Changing a minibinder against a DUF3168 domain-containing protein

The target was a DUF3168 domain-containing protein: MIFADQKVYSALANNEKLTKAMADMQTNSTDEDMIFNFDIPEEYQGNKYAPIIRVNYIGNKYRSSDDDGAYTKPRVCVSLWTKTFSQGTKLLPIILDALKGIGFYRYADSHTKDPDTADQPNKQLYMFQLYVNGIIFEEEE

The starting binder was: PSPKERLLNKNVRRLKLLLEDLIAGDPEMEPPAKFFIVKTMGFSESQADEVVARIMKAGEATFETVKAAAKEIKGLN

The predicted pose of the binder on its target:
Amino acid sequence: MIFADQKVYSALANNEKLTKAMADMQTNSTDEDMIFNFDIPEEYQGNKYAPIIRVNYIGNKYRSSDDDGAYTKPRVCVSLWTKTFSQGTKLLPIILDALKGIGFYRYADSHTKDPDTADQPNKQLYMFQLYVNGIIFEEEE
Amino acid sequence: PSPKERLLNKNVRRLKLLLEDLIAGDPEMEPPAKFFIVKTMGFSESQADEVVARIMKAGEATFETVKAAAKEIKGLN
Repeated sequence: MIFADQKVYSALANNEKLTKAMADMQTNSTDEDMIFNFDIPEEYQGNKYAPIIRVNYIGNKYRSSDDDGAYTKPRVCVSLWTKTFSQGTKLLPIILDALKGIGFYRYADSHTKDPDTADQPNKQLYMFQLYVNGIIFEEEE
Repeated sequence: PSPKERLLNKNVRRLKLLLEDLIAGDPEMEPPAKFFIVKTMGFSESQADEVVARIMKAGEATFETVKAAAKEIKGLN
């Protein structure tokens, strides 16, 4: 069984258009893509490694029928931090296209100046959040 | 039933579940339902739009109505 946040993470981490676009915006060269499931490692927190993506599992809705089987509707949050608002608006369509390719669709979104850096003008980040859901059918034998 | 018919029936039962929830007022189900019709059932995007539109106009998703719509729109006999 693979959880939806793992599916979303893999779709983003394996998307070359996304990882190339992120790398072109980064000031620090790294061997790693700044896409994480669960938590962002402490050494990568801060604007010098942005843009950064974090994938979190939100929850799941279970649906079953006696005759027709069952499916779940998992919800996942994709958080994106960027140094400029424009970087965010360029990356969001790429993220959404990657998720459409695995059947995950945005149902809500938000953006704001990151409150953790709001009082630090030279470290300011913008935070974008995409709330997506998809459908996973149970396998029958 | 043939293997092809068993697969169609499995997919129709799954699609029926998605369309029931769409009719019940979950608009978030429309894009995933169309994705299923295209990617799993092998329809074009316009065919998927037509299947969903027909069932939504009928206001009810049953195995029989969903299967009939899928067969007619895909051109299966």

Every structure, and the effect of every change, was predicted by computer rather than measured.

1. The first mutant carried P31→N, in the binder's second helix, where the proline had rested against the target's Y105. Once this change was made, the predicted interaction was about as strong as before, and the starting design remained the incumbent, the best so far. N31 lay against Y105 too, which suggested that this contact did not need a proline ring.

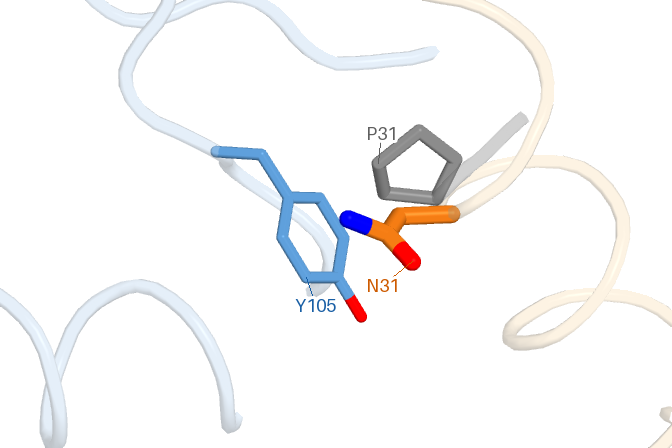
The binder's P31→N beside target Y105, with the old side chain in gray, the new one in orange and the target residue in blue. Each close-up shows one of several predicted models, with close polar atoms joined by dashes; the text follows the consensus of the predictions, so the two can differ.

2. R14→F replaced an arginine in the binder's first helix that had packed against target F137 and hydrogen-bonded to the backbone of target E138. The change was expected to weaken the complex greatly and was dropped. The mutant could not be placed on the target with confidence, so its contacts were unknown. Phenylalanine's rigid, nonpolar ring was probably a poor substitute for a flexible chain with a charged, hydrogen-bonding tip.

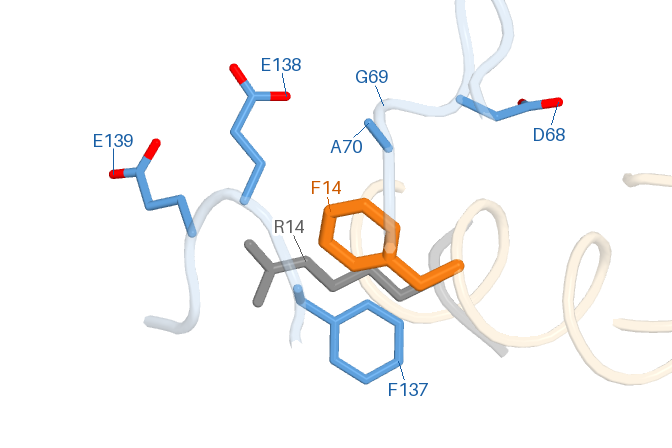
R14→F with the target's D68, G69, A70, F137, E138 and E139.

3. F35→W enlarged an aromatic residue in the second helix that had lain across the target's G101, I102, G103 and Y105. With tryptophan there, the binder was predicted to bind much as before, and the incumbent stayed. W35 touched I102, G103 and Y105 and hydrogen-bonded to the backbone of target K100. Elsewhere, the binder's L17, M29 and F36 reached the target's S65, K73 and I135, respectively. The added contacts brought no clear benefit, perhaps because phenylalanine already covered this patch adequately.

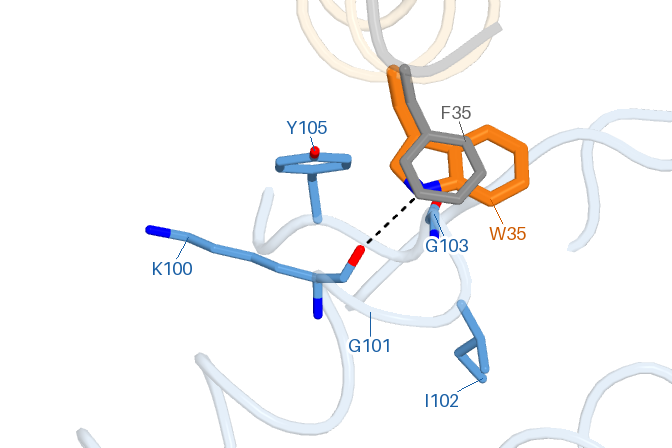
F35→W with the target's K100, G101, I102, G103 and Y105.

4. M29→L altered a methionine early in the second helix that had touched the target's Y71 and I135. The thing to know about this change is that it strengthened the modelled interaction, making the mutant the new incumbent. L29 packed against Y71 and target K73 and no longer against I135. Leucine is branched and less flexible than methionine, so it may have given up less freedom on binding; the exchange of contacts alone did not explain the gain.

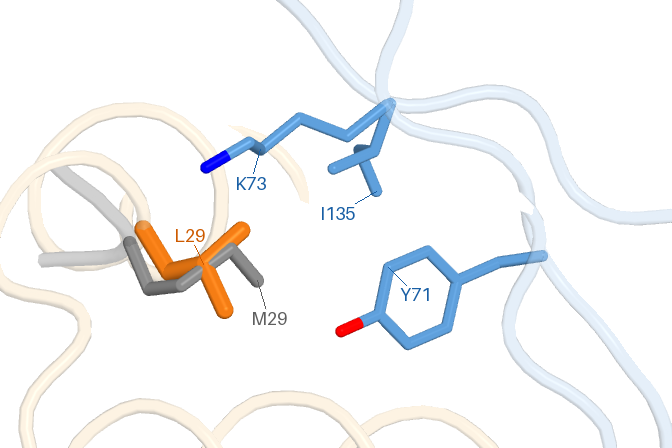
M29→L with the target's Y71, K73 and I135.

5. R14→L put an aliphatic side chain in place of the first-helix arginine, which in the incumbent leaned on target F137. Introducing it gave a decline in predicted binding, and the arginine was kept. L14 still met F137, while the binder's L29 shifted from target Y71 to I135. Nonpolar contact with F137 was apparently not all that R14 supplied. Its positive charge may have suited the target's nearby acidic tail, E138 to E140.

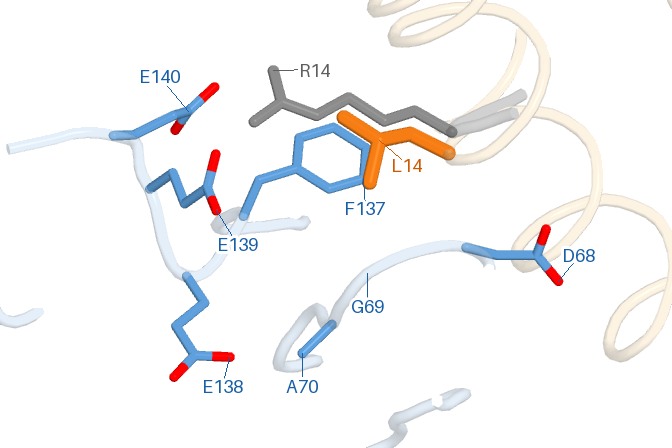
R14→L with the target's D68 to A70 and F137 to E140.

6. P31→M placed a long, flexible side chain where the binder's proline had met target Y105. For this mutant, the computed affinity held about steady, and the incumbent was retained. M31 kept the Y105 contact, and the binder's L29 again traded target Y71 for I135. The extra length found no new partner, which may be why it made little difference.

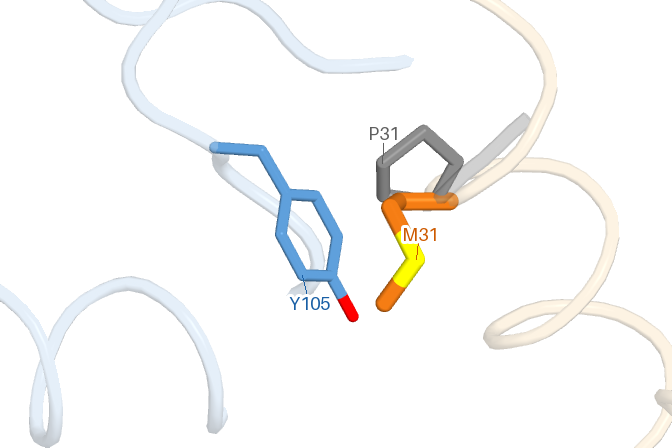
P31→M with the target's Y105.

7. R14→A and L18→Q came together in the first helix. R14 had touched target F137, and L18 had nestled among the target's Y71, I135 and F137. Once both changes were made, the predicted interaction was severely undermined, and neither was kept. No reliable bound arrangement emerged. Alanine removed most of the arginine side chain, while glutamine offered a polar amide to a hydrophobic patch. Either could have hurt, and this mutant could not separate their effects.

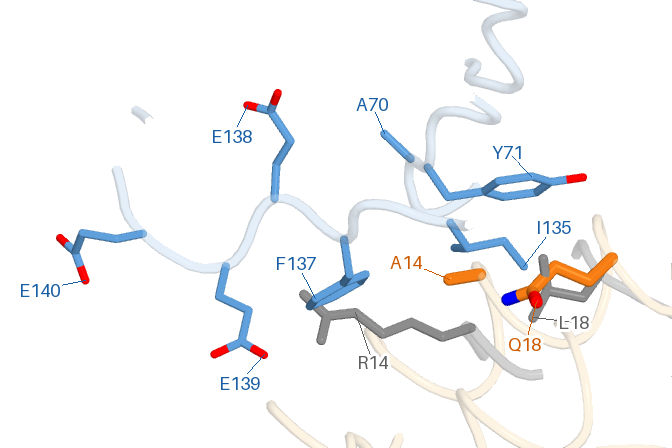
R14→A and L18→Q with the target's A70, Y71, I135 and F137 to E140.

8. P31→A reduced the binder's proline beside target Y105 to a residue with only a methyl side chain. This was expected to leave the complex essentially unchanged, so the incumbent stood. A31 still reached Y105, and a salt bridge appeared between the binder's R13 and the target's E140 without evident benefit. Even a very small side chain seemed sufficient at position 31.

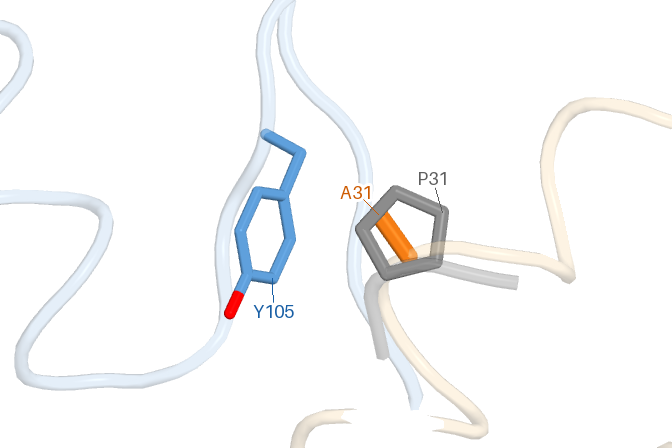
P31→A with the target's Y105.

9. P32→H changed the next proline in the second helix, which had sat against the target's Y105 and I135. With histidine there, the binder was predicted to bind more avidly, and the change joined M29→L in the incumbent. H32 kept both contacts, extended to the target's N133 and G134, and hydrogen-bonded to N133 and the backbone of G103. The binder's L29 moved off target Y71 and K73 and onto I135. The likely advantage was that histidine's flat ring can both pack and form hydrogen bonds, whereas proline's side chain can only pack.

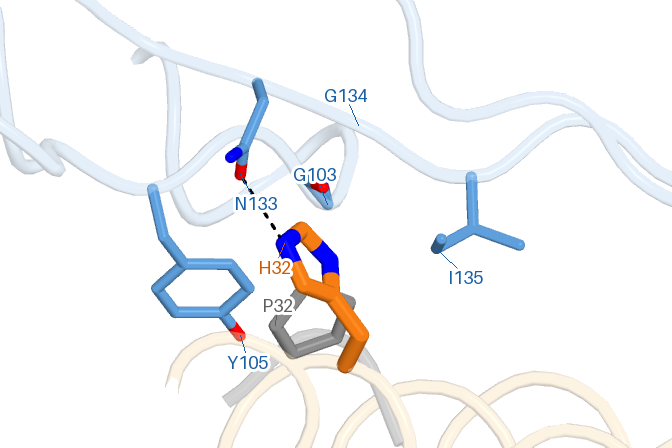
P32→H with the target's G103, Y105, N133, G134 and I135.

10. L18→N put a short amide in place of the binder's leucine among target Y71, I135 and F137. The point to take from this change is that it sharply weakened the modelled interaction, so it was discarded. N18 only grazed those same residues. Being shorter and more polar than leucine, asparagine probably could neither fill the space nor find partners to replace the water around its amide.

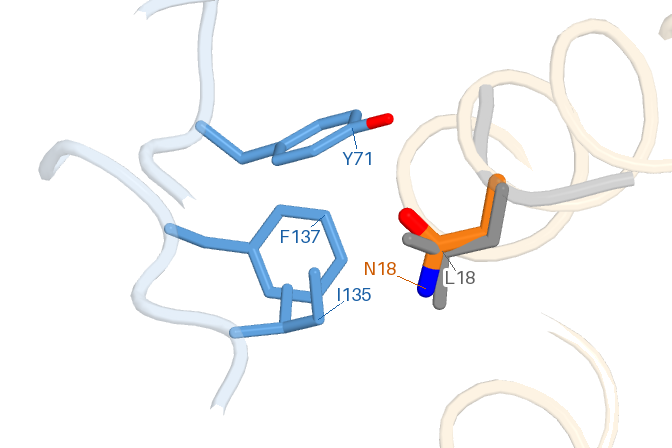
L18→N with the target's Y71, I135 and F137.

11. P31→N and T40→D were combined in the second helix, where P31 had touched target Y105 and T40 had made no lasting contact with the target. Introducing the pair gave an improvement in predicted binding, and both entered the incumbent. N31 lay against Y105 and D40 had no consistent partner on the target, so the contacts did not explain the gain. P31→N alone had been neutral, but that was before L29 and H32 were present, and T40→D was never tried alone. The credit therefore belonged to the pair.

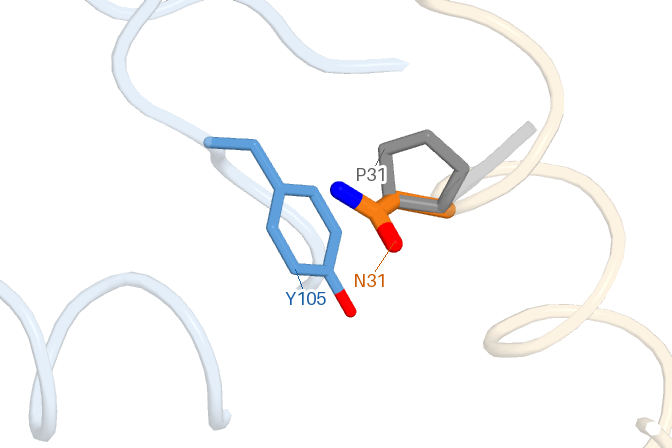
P31→N with the target's Y105.

12. F36→Y added a hydroxyl to a second-helix ring that had packed against target F137. For this mutant, the predicted affinity stayed roughly level, and the change was not adopted. Y36 met F137 as phenylalanine had. The aromatic ring common to both presumably did the work, with the hydroxyl merely tolerated.

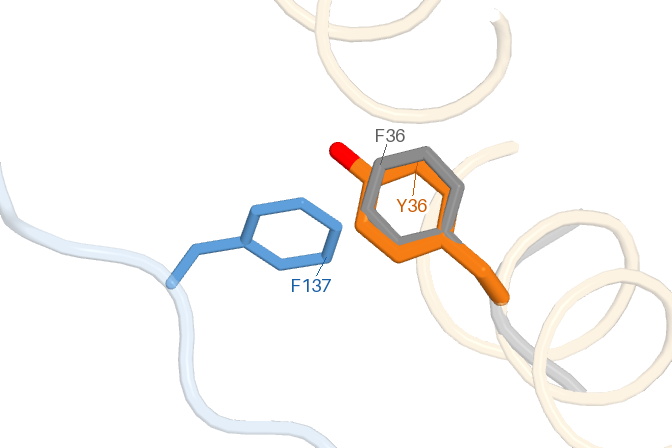
F36→Y with the target's F137.

13. F35→S exchanged the binder's ring over target G101, I102 and G103 for a small polar side chain. Once the change was made, the computed interaction was undermined, and F35 stayed. S35 touched only target Y105, having lost the whole G101 to G103 stretch. Glycines leave the backbone exposed as a fairly flat surface, which a broad ring such as that of phenylalanine or tryptophan probably covered better than serine could.

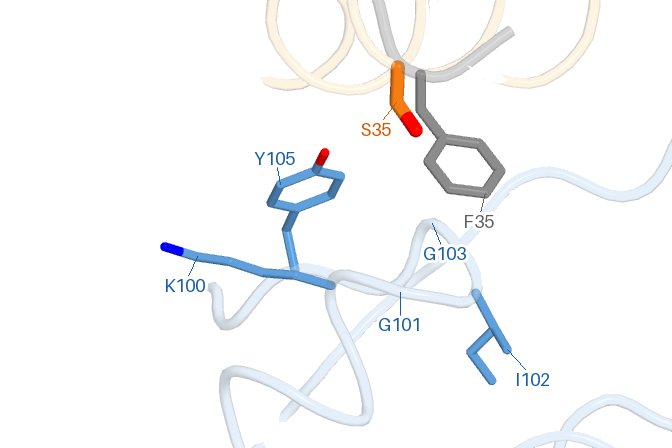
F35→S with the target's K100, G101, I102, G103 and Y105.

14. D26→G fell in the loop between the binder's first two helices, where the aspartate had formed a salt bridge with target K73. The change was expected to weaken the complex and was set aside. G26 made no persistent contact with the target. Loss of the charge pair was the simplest explanation, though glycine may also have loosened the loop.

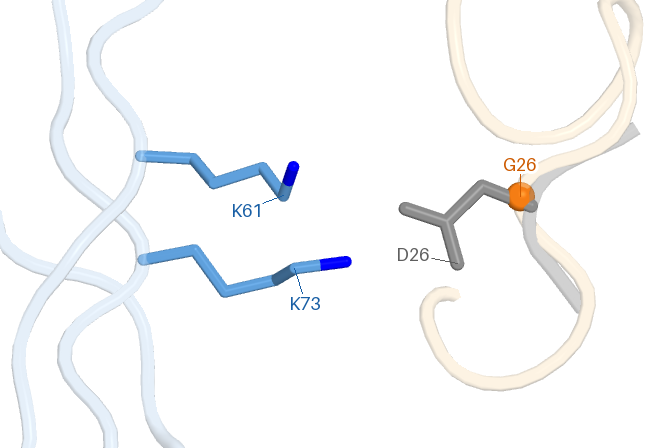
D26→G with the target's K61 and K73.

15. D21→W replaced a first-helix aspartate that had lain against target R63, formed a salt bridge with it and hydrogen-bonded to target Y71. With tryptophan there, the binder was predicted to bind less avidly, and the incumbent held. W21 packed against R63 and Y71 but made neither polar bond. The binder's E20 also lost its salt bridge to R63, although its D26 gained one and its L17 reached target S65. Bulk apparently could not make up for well-placed negative charge.

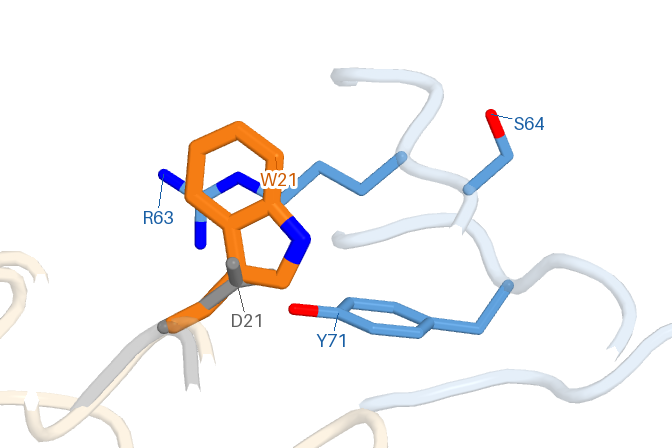
D21→W with the target's R63, S64 and Y71.

16. D26→R and E28→N altered the binder's loop and the start of its second helix. Both acids had formed salt bridges with target K73, and E28 had also hydrogen-bonded to target N133. The thing to know about this pair is that it weakened the predicted interaction, so neither change was carried forward. R26 sat near the like-charged target R63. K73 was left with backbone-mediated hydrogen bonds to the binder's N28 and P27, and the binder's L29 lost touch with target I135. Lost attraction and added repulsion were both plausible causes, but their shares could not be told apart.

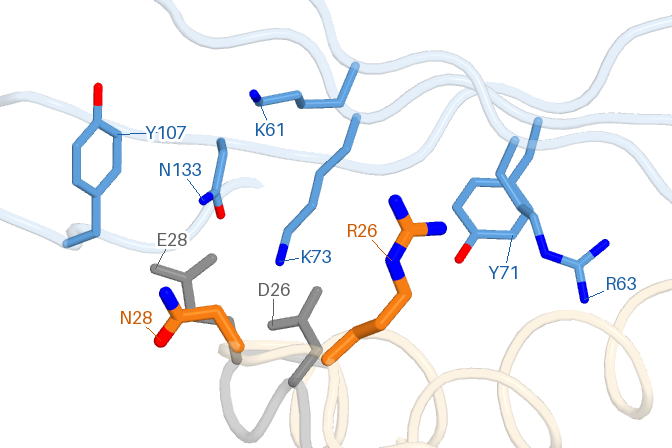
D26→R and E28→N with the target's K61, R63, Y71, K73, Y107 and N133.

17. L18→T substituted threonine for the first-helix leucine that packed against the target's Y71, I135 and F137. Introducing it brought a decline in modelled binding, and leucine remained. T18 lost Y71 and only brushed I135 and F137, while the binder's K10 gained a salt bridge to target E139. As with asparagine, a smaller and more polar residue seemed to leave the hydrophobic patch poorly covered.

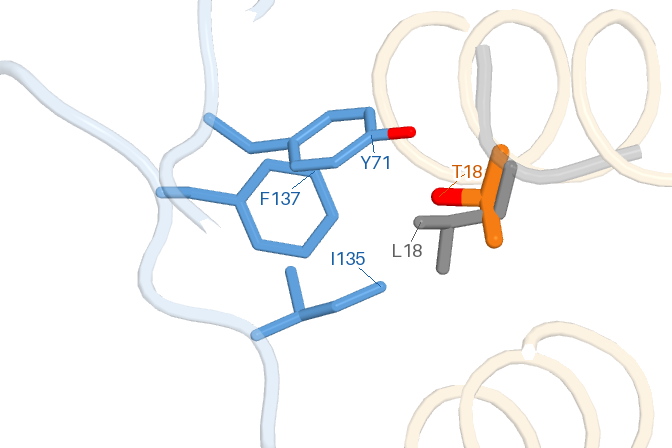
L18→T with the target's Y71, I135 and F137.

18. N31→I swapped the binder's amide beside target Y105 for a branched hydrocarbon. For this mutant, the expected affinity barely moved, and N31 was kept. I31 packed against Y105, while the binder's L29 slipped off target I135. Every residue tried at position 31 reached that tyrosine, which suggested a contact with little preference for size or polarity.

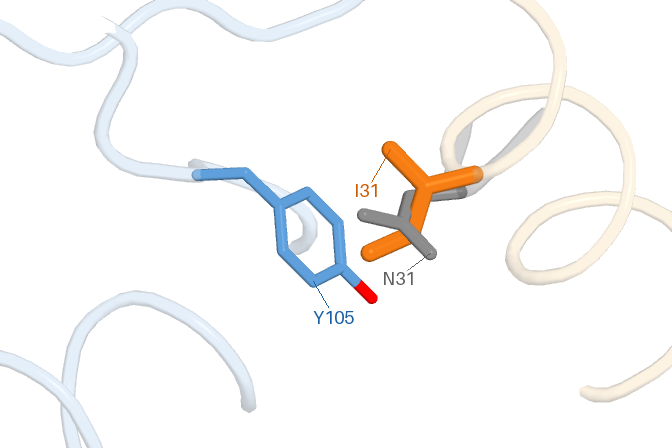
N31→I with the target's Y105.

19. K10→E reversed the charge of a first-helix lysine that had only skimmed target E140. Once it was made, the predicted interaction was weakened, and the incumbent was kept. E10 had no stable contact with the target, so direct contacts said little about the loss. Charges act at a distance, however, and the target's acidic tail may have repelled the glutamate where it had attracted the lysine.

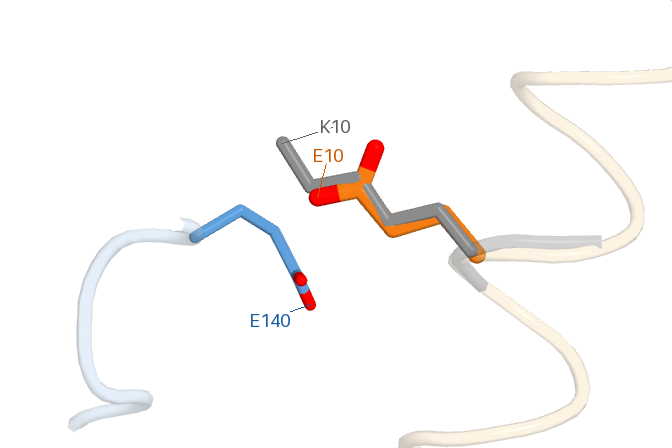
K10→E with the target's E140.

The best design overall was mutant 11, carrying M29→L, P31→N, P32→H and T40→D. It was predicted to bind far better than the starting design, with moderate confidence in its modelled interface.

Its sequence was: PSPKERLLNKNVRRLKLLLEDLIAGDPELENHAKFFIVKDMGFSESQADEVVARIMKAGEATFETVKAAAKEIKGLN

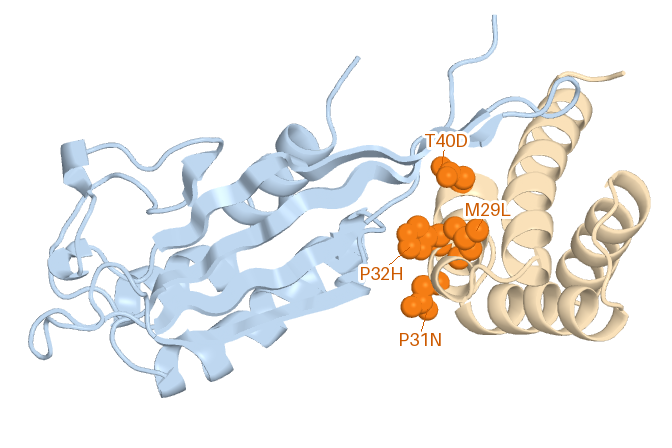
The whole final complex, with the target in pale blue, the binder in pale orange and the side chains that differ from the start as orange spheres.

Taken together, the predictions favored a binder with a hydrophobic center and matching charges around it. At the center, they favored leucine at binder position 18 against the target's Y71, I135 and F137, and leucine over methionine at 29. Histidine at 32 combined packing with a hydrogen bond to target N133. Position 35 suited a broad aromatic ring over target G101 to G103, and either phenylalanine or tyrosine served at 36. Position 31 accepted every residue tried, while the role of D40, which arrived together with N31, remained unexplained.

Around that center, the predictions favored acidic binder residues at 21 and 26, and possibly 28, facing the target's R63 and K73. They also favored keeping the binder's R14 and K10 near the target's acidic tail. The changes they argued against were small polar residues at 18 or 35, hydrophobic replacements for R14, a negative charge at 10, and removal of the acids that faced the target's basic residues.